Interviewer: The target is a bacterial protein of the YdeI/OmpD-associated family, and the binder is an 88-residue minibinder. What are the two sequences, and how does the starting design sit?

Target sequence: MVGSIVTVKANGRWDAAYESQKSATIPPDLAAALEQHEQAKQAFSQLDKTAQYAVFLPLLKATTAKSRTTQLQKAIAKLEAVR

Starting design: SPSFEEDMAFAAELLAMYRELLRDLAEMGDEAALAVILEAYDFLKELVRELEENRDDEEARRGIRARMEVLRRWAEGMFEDVRRKRAQ

Computed backbone of the complex, before any changes:
Amino acid sequence: MVGSIVTVKANGRWDAAYESQKSATIPPDLAAALEQHEQAKQAFSQLDKTAQYAVFLPLLKATTAKSRTTQLQKAIAKLEAVR
Amino acid sequence: SPSFEEDMAFAAELLAMYRELLRDLAEMGDEAALAVILEAYDFLKELVRELEENRDDEEARRGIRARMEVLRRWAEGMFEDVRRKRAQ
């Protein structure tokens, strides 16, 4: 049960995690990654909604598990580079 | 599970929502939000083309629909932000 909340299936299923957050659209795999990268988590929390959507969009556009993993790593690196 | 026609109707409504949101953001002069929402709208148009190409593939349509549902929640959230900013 708990593991399913942070795991996004390879086919890009988004439905369950997004339904539980009325005004938030944080993908579960990004949320899990942010828990492991405190600097990126703090940077992300300081972004406004527009900037957060910009972080989400490449993840949403990824059509394969490999592409999504790459975009996730890029998002974390970009957030860690922000002061 | 939704039919193709139901998925297309959902897509049409979502396209209209994004067009309205783009008009609002342009009127407000919020260039940063406009740029992000334009990219999302372009992606939505790609999803609609994929939906048509996968008419008979229910599993493919399910994945496309899930992405459209995320885009709908983003549009709804951005409408709330637009409403809030205009009330200030």

Designer: The binder lays its helices 2 and 3 across a mostly helical patch of the target, around Lys49 to Tyr53 and Phe56 to Ala62. From helix 2, binder Val36 rests against target Thr50, Tyr53 and Ala54, Glu39 forms a salt bridge with target Lys61, and Phe43 covers Leu60 and Lys61. From helix 3, binder Trp74 sits among target Tyr53, Phe56, Leu57 and Leu60, while Asp81 forms a salt bridge with Lys49. These poses and every outcome that follows are a structure prediction model's view of the interface; none is a lab measurement.

Interviewer: Start with helix 3 of the binder. Explain what Met78→Leu does to binding.

Designer: It is predicted to impair it, so the starting design remains the parent. Met78 lies against target Tyr53; Leu78 loses that contact and only grazes Lys49 and Thr50. Hydrogen bonds from binder Arg67 to the backbone of Leu60 and from the Gly77 backbone to Lys49 also vanish. Both side chains are nonpolar, so the likely difference is shape: leucine is shorter and branched.

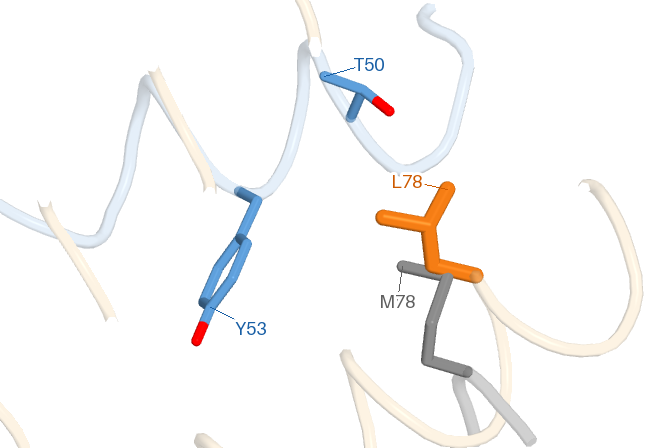
Close-up of Met78→Leu, with target residues Thr50 and Tyr53 drawn. Only one of the repeated predictions is pictured each time, with dashes for its possible hydrogen bonds; the text follows the consensus of the predictions, so the two can differ.

Interviewer: Does Arg67→Ala, also on helix 3, weaken binding?

Designer: Yes, by a large margin in the prediction, and the parent stays. The Arg67 side chain hydrogen-bonds to the backbone of target Leu60 and Ala62 and lies along Leu60. Ala67 has no steady contact with the target, presumably because it is too short and has no polar group to offer.

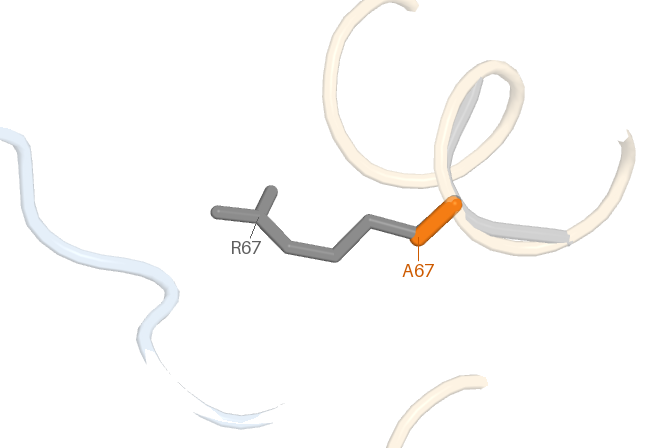
Close-up of Arg67→Ala, with the old binder laid onto the new pose and no target residue near enough to be drawn.

Interviewer: Is Gly77→Ile expected to be affinity-enhancing or affinity-reducing?

Designer: Expected to be enhancing, so this variant becomes the parent. Gly77 offers only a backbone hydrogen bond to target Lys49; Ile77 covers that lysine with its side chain. The pose shifts, and the binder's Tyr18 now hydrogen-bonds to target Tyr53, though Trp74 gives up its contacts with Leu57 and Leu60. A plausible reason is that isoleucine adds nonpolar surface where glycine has none.

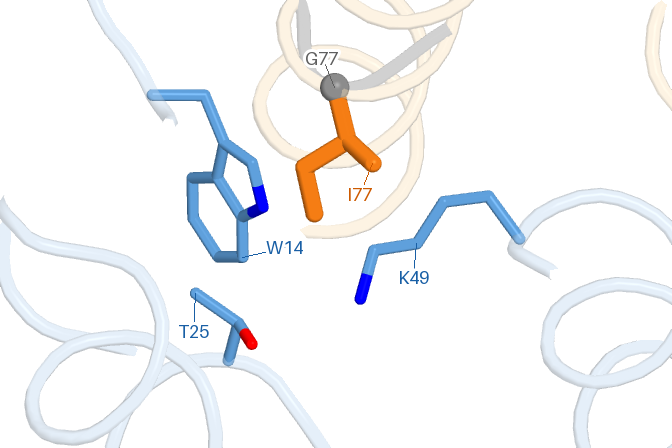
Close-up of Gly77→Ile, with the old binder laid onto the new pose and target residues Trp14, Thr25 and Lys49 drawn.

Interviewer: On helix 2, explain what Glu39→Asp does to binding.

Designer: It leaves predicted binding about the same, and the parent keeps Glu39. Either residue rests against target Leu57 and forms a salt bridge with Lys61. The negative charge is probably what counts here, more than the length of the side chain carrying it.

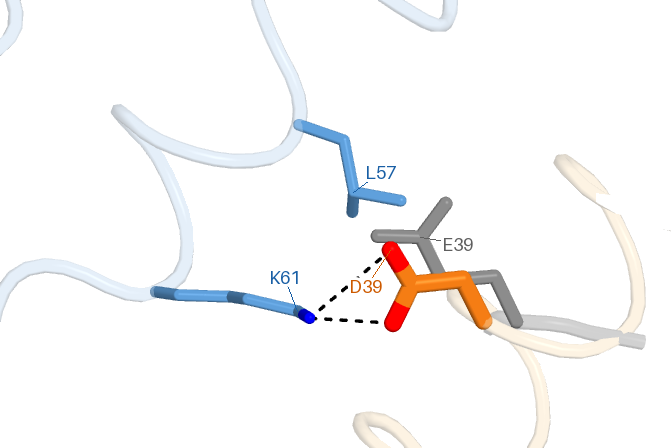
Close-up of Glu39→Asp, with target residues Leu57 and Lys61 drawn.

Interviewer: Does the pair Glu39→Pro and Asp81→Thr weaken binding?

Designer: Yes, it is predicted to, and the parent is unchanged. Pro39 loses the salt bridge with target Lys61 and merely brushes Leu57, while Thr81 hardly reaches Lys49, which Asp81 had rested against. Both substitutions remove a negative charge facing a target lysine, a likely cost, but the pair can't tell us how the loss divides.

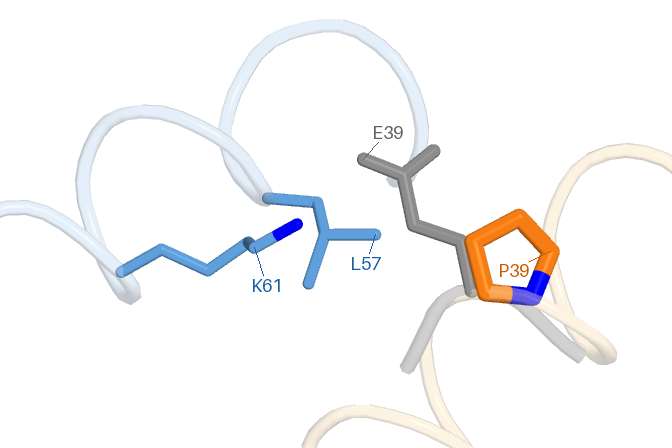
Close-up of Glu39→Pro, with target residues Leu57 and Lys61 drawn.

Interviewer: Next is a triple variant: Glu39→Asp, Glu50→Leu and Phe79→Ala. Is it expected to be affinity-enhancing or affinity-reducing?

Designer: Expected to be enhancing, and all three substitutions carry forward into the new parent. Asp39 keeps the salt bridge with target Lys61 and the contact with Leu57. Leu50 just grazes target Val8, and position 79 has no steady contact before or after. The pose shifts and binder Arg67 now lies against target Trp14. These contacts don't clearly explain the gain, and it can't be assigned to any one substitution.

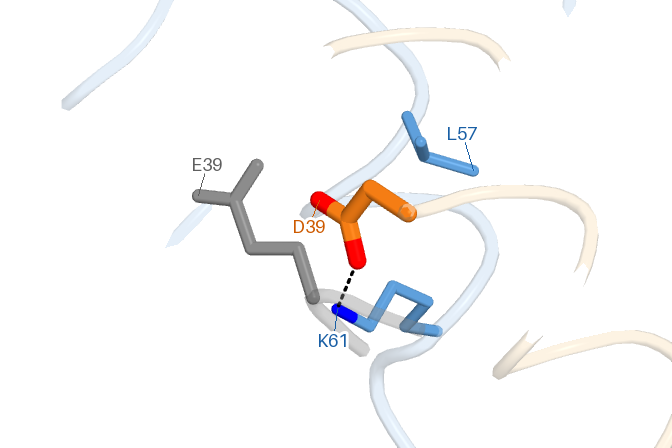
Close-up of Glu39→Asp in the triple variant, with target residues Leu57 and Lys61 drawn.

Interviewer: Back to position 78. Explain what Met78→Asp does to binding.

Designer: It impairs predicted binding badly, so the parent stays. In this parent, Met78 touches target Lys49, Thr50 and Tyr53. Asp78 gains a salt bridge with Lys49 and still meets Tyr53, but loses Thr50, and binder Trp74 loses its hydrogen bond to the backbone of Thr25. The new charge pair apparently doesn't make up for the lost nonpolar contact.

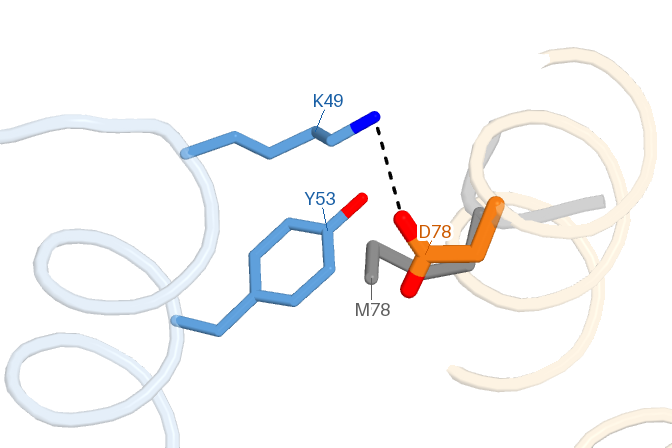
Close-up of Met78→Asp, with the old binder laid onto the new pose and target residues Lys49 and Tyr53 drawn.

Interviewer: Helix 1 now. Does Tyr18→Gly in the binder weaken binding?

Designer: Yes, the prediction is worse and the parent holds. The binder's Tyr18 hydrogen-bonds to target Tyr53. Gly18 has no side chain to do so, which probably accounts for the loss, even though binder Leu71 moves onto Tyr53 as the pose shifts.

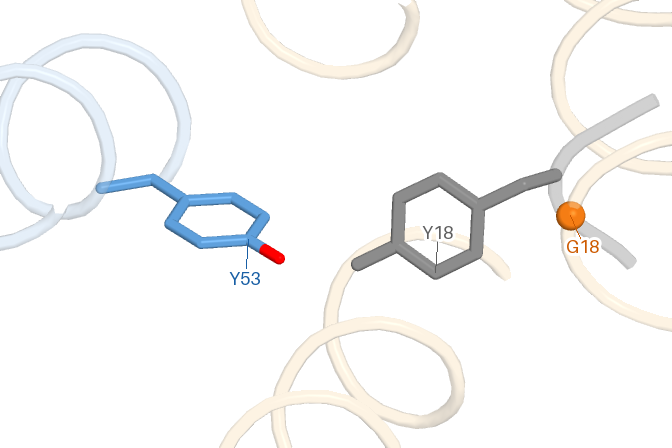
Close-up of Tyr18→Gly in the binder, with target residue Tyr53 drawn.

Interviewer: Is Phe43→Trp, on helix 2, expected to be affinity-enhancing or affinity-reducing?

Designer: Expected to be reducing, so Phe43 stays in the parent. Trp43 still covers target Leu60 and Lys61, as phenylalanine does. The losses are elsewhere: binder Val36 leaves Thr50, Ala40 leaves Tyr53 and Val70 leaves Phe56. The larger ring system may be disturbing a fit that suits phenylalanine.

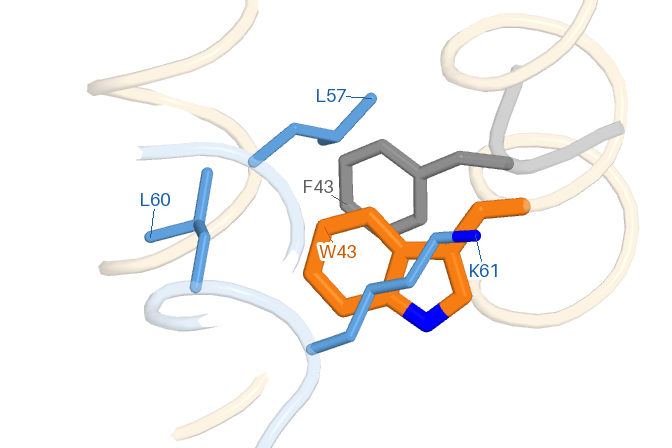
Close-up of Phe43→Trp, with target residues Leu57, Leu60 and Lys61 drawn.

Interviewer: Explain what Ala32→Ser, Asp39→Glu and Met78→Tyr do together.

Designer: Together they impair predicted binding severely, and the parent is kept. Ser32 grazes target Thr50 just as Ala32 does, and Glu39 keeps the contacts of Asp39. Tyr78 gains hydrogen bonds to Thr50, side chain and backbone, but no longer touches Lys49, and binder Val36 loses Ala54. Those modest changes don't explain so large a drop, and the three substitutions aren't separated.

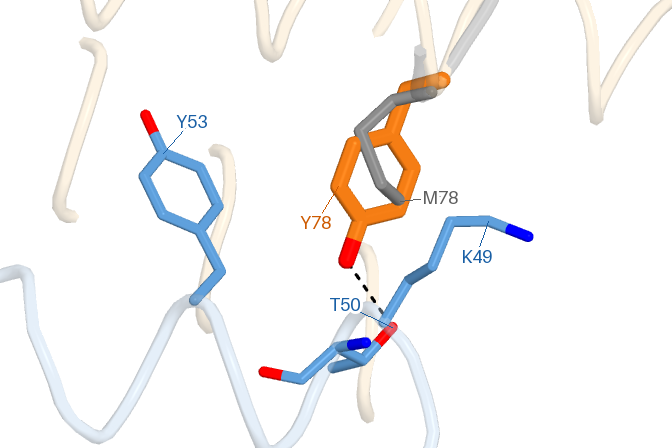
Close-up of Met78→Tyr, with the old binder laid onto the new pose and target residues Lys49, Thr50 and Tyr53 drawn.

Interviewer: Does Phe43→Glu weaken binding?

Designer: Yes, very strongly by the prediction, and the parent remains. Phe43 rests against target Leu60 and Lys61. With Glu43 the model no longer settles on a trustworthy placement of the binder, so its contacts can't be read. A charged side chain in place of an aromatic one beside Leu60 is the likely problem, despite the lysine nearby.

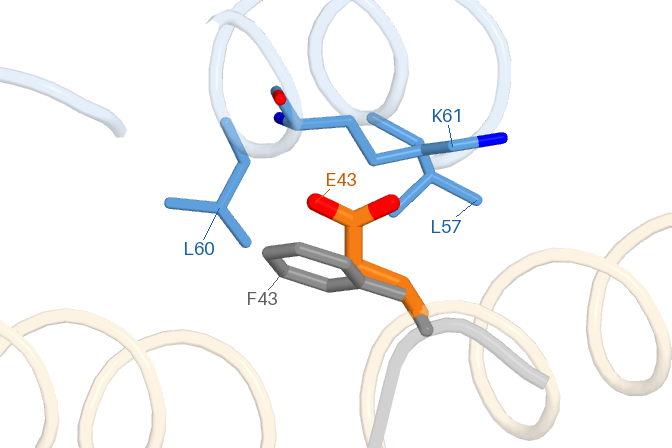
Close-up of Phe43→Glu, with the variant laid onto the earlier design's pose and target residues Leu57, Leu60 and Lys61 drawn.

Interviewer: Is the pair Tyr18→Phe and Leu71→Glu, both in the binder, expected to be affinity-enhancing or affinity-reducing?

Designer: Expected to be reducing; the parent stands. Phe18 still lies against target Tyr53 but has no hydroxyl for the hydrogen bond. Glu71 bonds to Tyr53 instead, giving up Leu71's contact with Leu60. The pose shift also brings binder Asp81 close to target Asp48, a like-charge pairing. Lost nonpolar contact at Leu60 may contribute, but the pair doesn't show which substitution costs more.

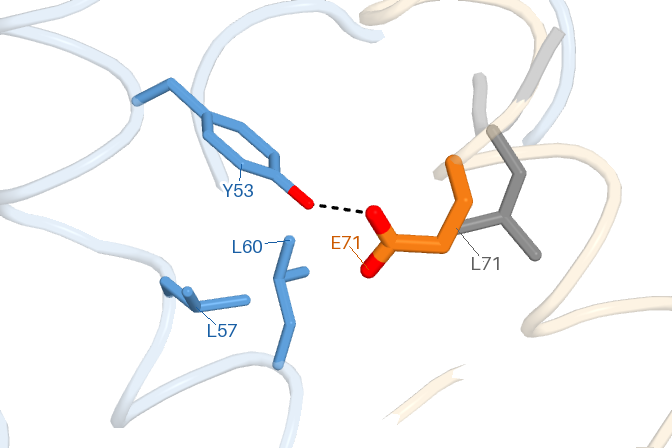
Close-up of Leu71→Glu, with target residues Tyr53, Leu57 and Leu60 drawn.

Interviewer: Explain what Val70→Ile and Arg73→Pro, both on helix 3, do to binding.

Designer: The pair enhances predicted binding, and both substitutions enter the new parent. Ile70 keeps Val70's contacts with target Phe56 and Leu60 and adds Pro27. Pro73 settles against Thr25, where Arg73 had only light contact with Lys22, Ser23 and Ala24. Extra nonpolar contact is a reasonable explanation, though the credit can't be divided.

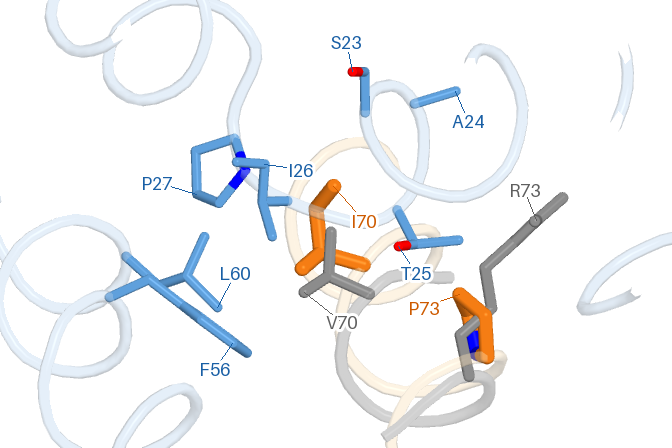
Close-up of Val70→Ile and Arg73→Pro, with target residues Ser23, Ala24, Thr25, Ile26, Pro27, Phe56 and Leu60 drawn.

Interviewer: Does Tyr18→Ile in the binder weaken binding?

Designer: Yes, the predicted loss is large, and the parent keeps Tyr18. That tyrosine both hydrogen-bonds to and rests against target Tyr53, whereas Ile18 makes no steady contact. Binder Pro73 also leaves Thr25, and Met78 leaves Tyr53. Isoleucine is nonpolar but has neither ring nor hydroxyl, which probably explains why it is no substitute.

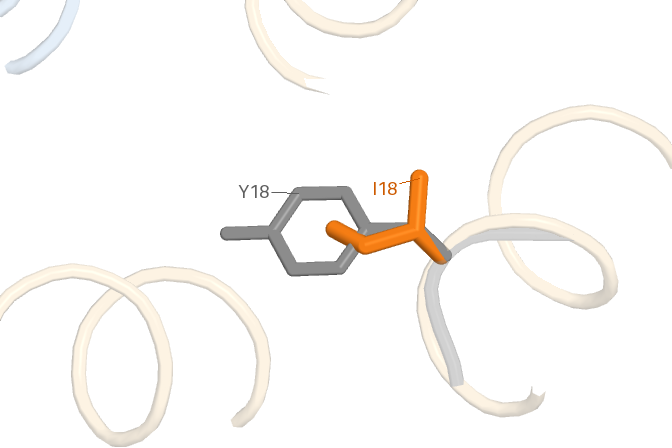
Close-up of Tyr18→Ile in the binder, with the old binder laid onto the new pose and no target residue near enough to be drawn.

Interviewer: Is the pair Leu71→Ala and Ile77→Gly expected to be affinity-enhancing or affinity-reducing?

Designer: Expected to be strongly reducing, so the parent is unchanged. Ala71 only skims target Tyr53 and Leu60, where Leu71 sits firmly on Leu60, and Gly77 scarcely meets Lys49. Binder Ile70 also loses Pro27. Both substitutions trim nonpolar bulk, the likely cause, though their shares remain unknown.

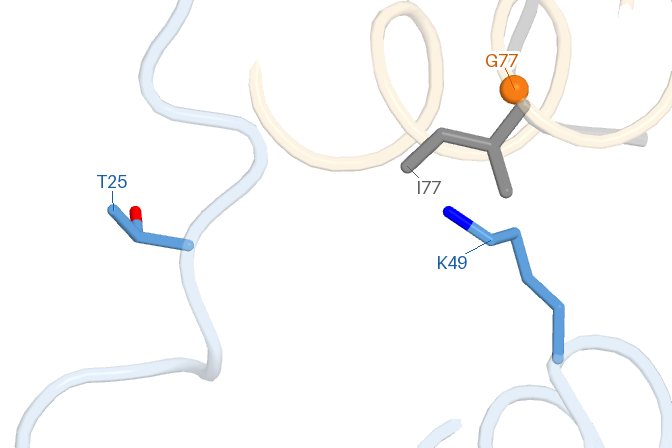
Close-up of Ile77→Gly, with target residues Thr25 and Lys49 drawn.

Interviewer: Explain what Met78→Thr does to binding.

Designer: It impairs predicted binding by a large margin, and the parent stays. Thr78 gains a hydrogen bond to target Thr50 but gives up Met78's contacts with Lys49 and Tyr53. The binder's Tyr18 loses Tyr53 too, while Trp74 gains Thr50. Threonine is shorter and more polar, so it probably can't replace methionine's nonpolar reach.

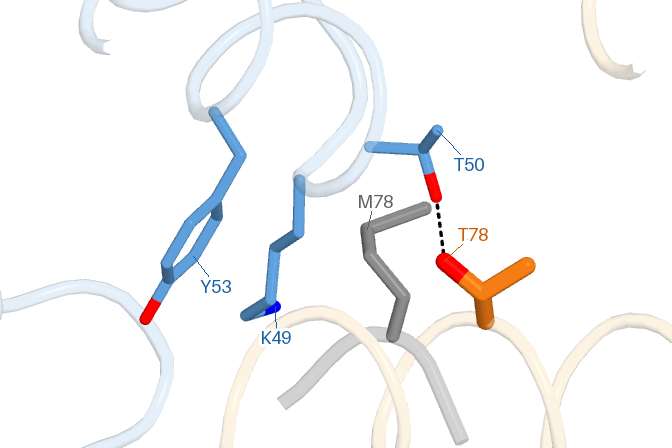
Close-up of Met78→Thr, with target residues Lys49, Thr50 and Tyr53 drawn.

Interviewer: Which design stands as the overall best?

Designer: The parent carrying Asp39, Leu50, Ile70, Pro73, Ile77 and Ala79, which is predicted to bind far better than the starting design.

Final design: SPSFEEDMAFAAELLAMYRELLRDLAEMGDEAALAVILDAYDFLKELVRLLEENRDDEEARRGIRARMEILRPWAEIMAEDVRRKRAQ

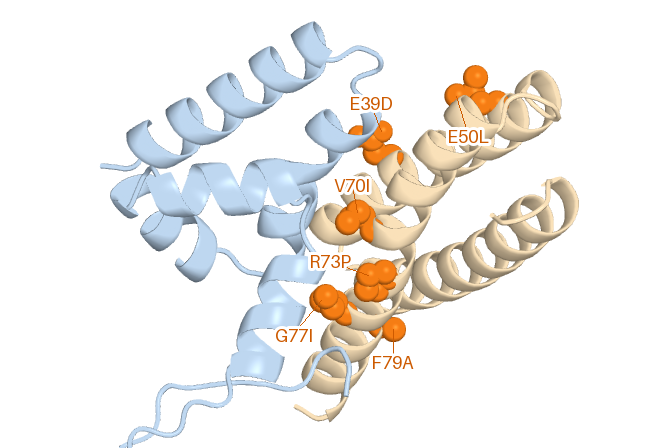
The whole final complex, with the target in pale blue, the binder in pale orange and the side chains that differ from the start as orange spheres.

Interviewer: So what does this target want from a binder?

Designer: The predictions favor nonpolar side chains over the target's Lys49 to Leu60 surface, with polar groups at a few set places. Position 78 wants methionine: leucine, aspartate and threonine each fare worse alone, and tyrosine does so in a combination. Position 43 wants phenylalanine, as tryptophan costs something and glutamate far more. Position 77 favors isoleucine over glycine against Lys49. Leucine at 71 looks worth keeping, though its replacements were only tried alongside other substitutions, and isoleucine at 70 with proline at 73 is supported only as a pair.

Among the polar positions, Arg67 reaches the backbone of Leu60 and Ala62, and alanine there is very costly. Tyrosine at 18 suits target Tyr53; glycine and isoleucine do not, and phenylalanine is untested alone. Position 39 wants a negative charge facing Lys61, with aspartate and glutamate about equal. Trp74 has many contacts in the final model, but no substitution tests it.

What to avoid is trading nonpolar contact for a new polar one: at position 78, neither a salt bridge nor a hydrogen bond rescues the prediction.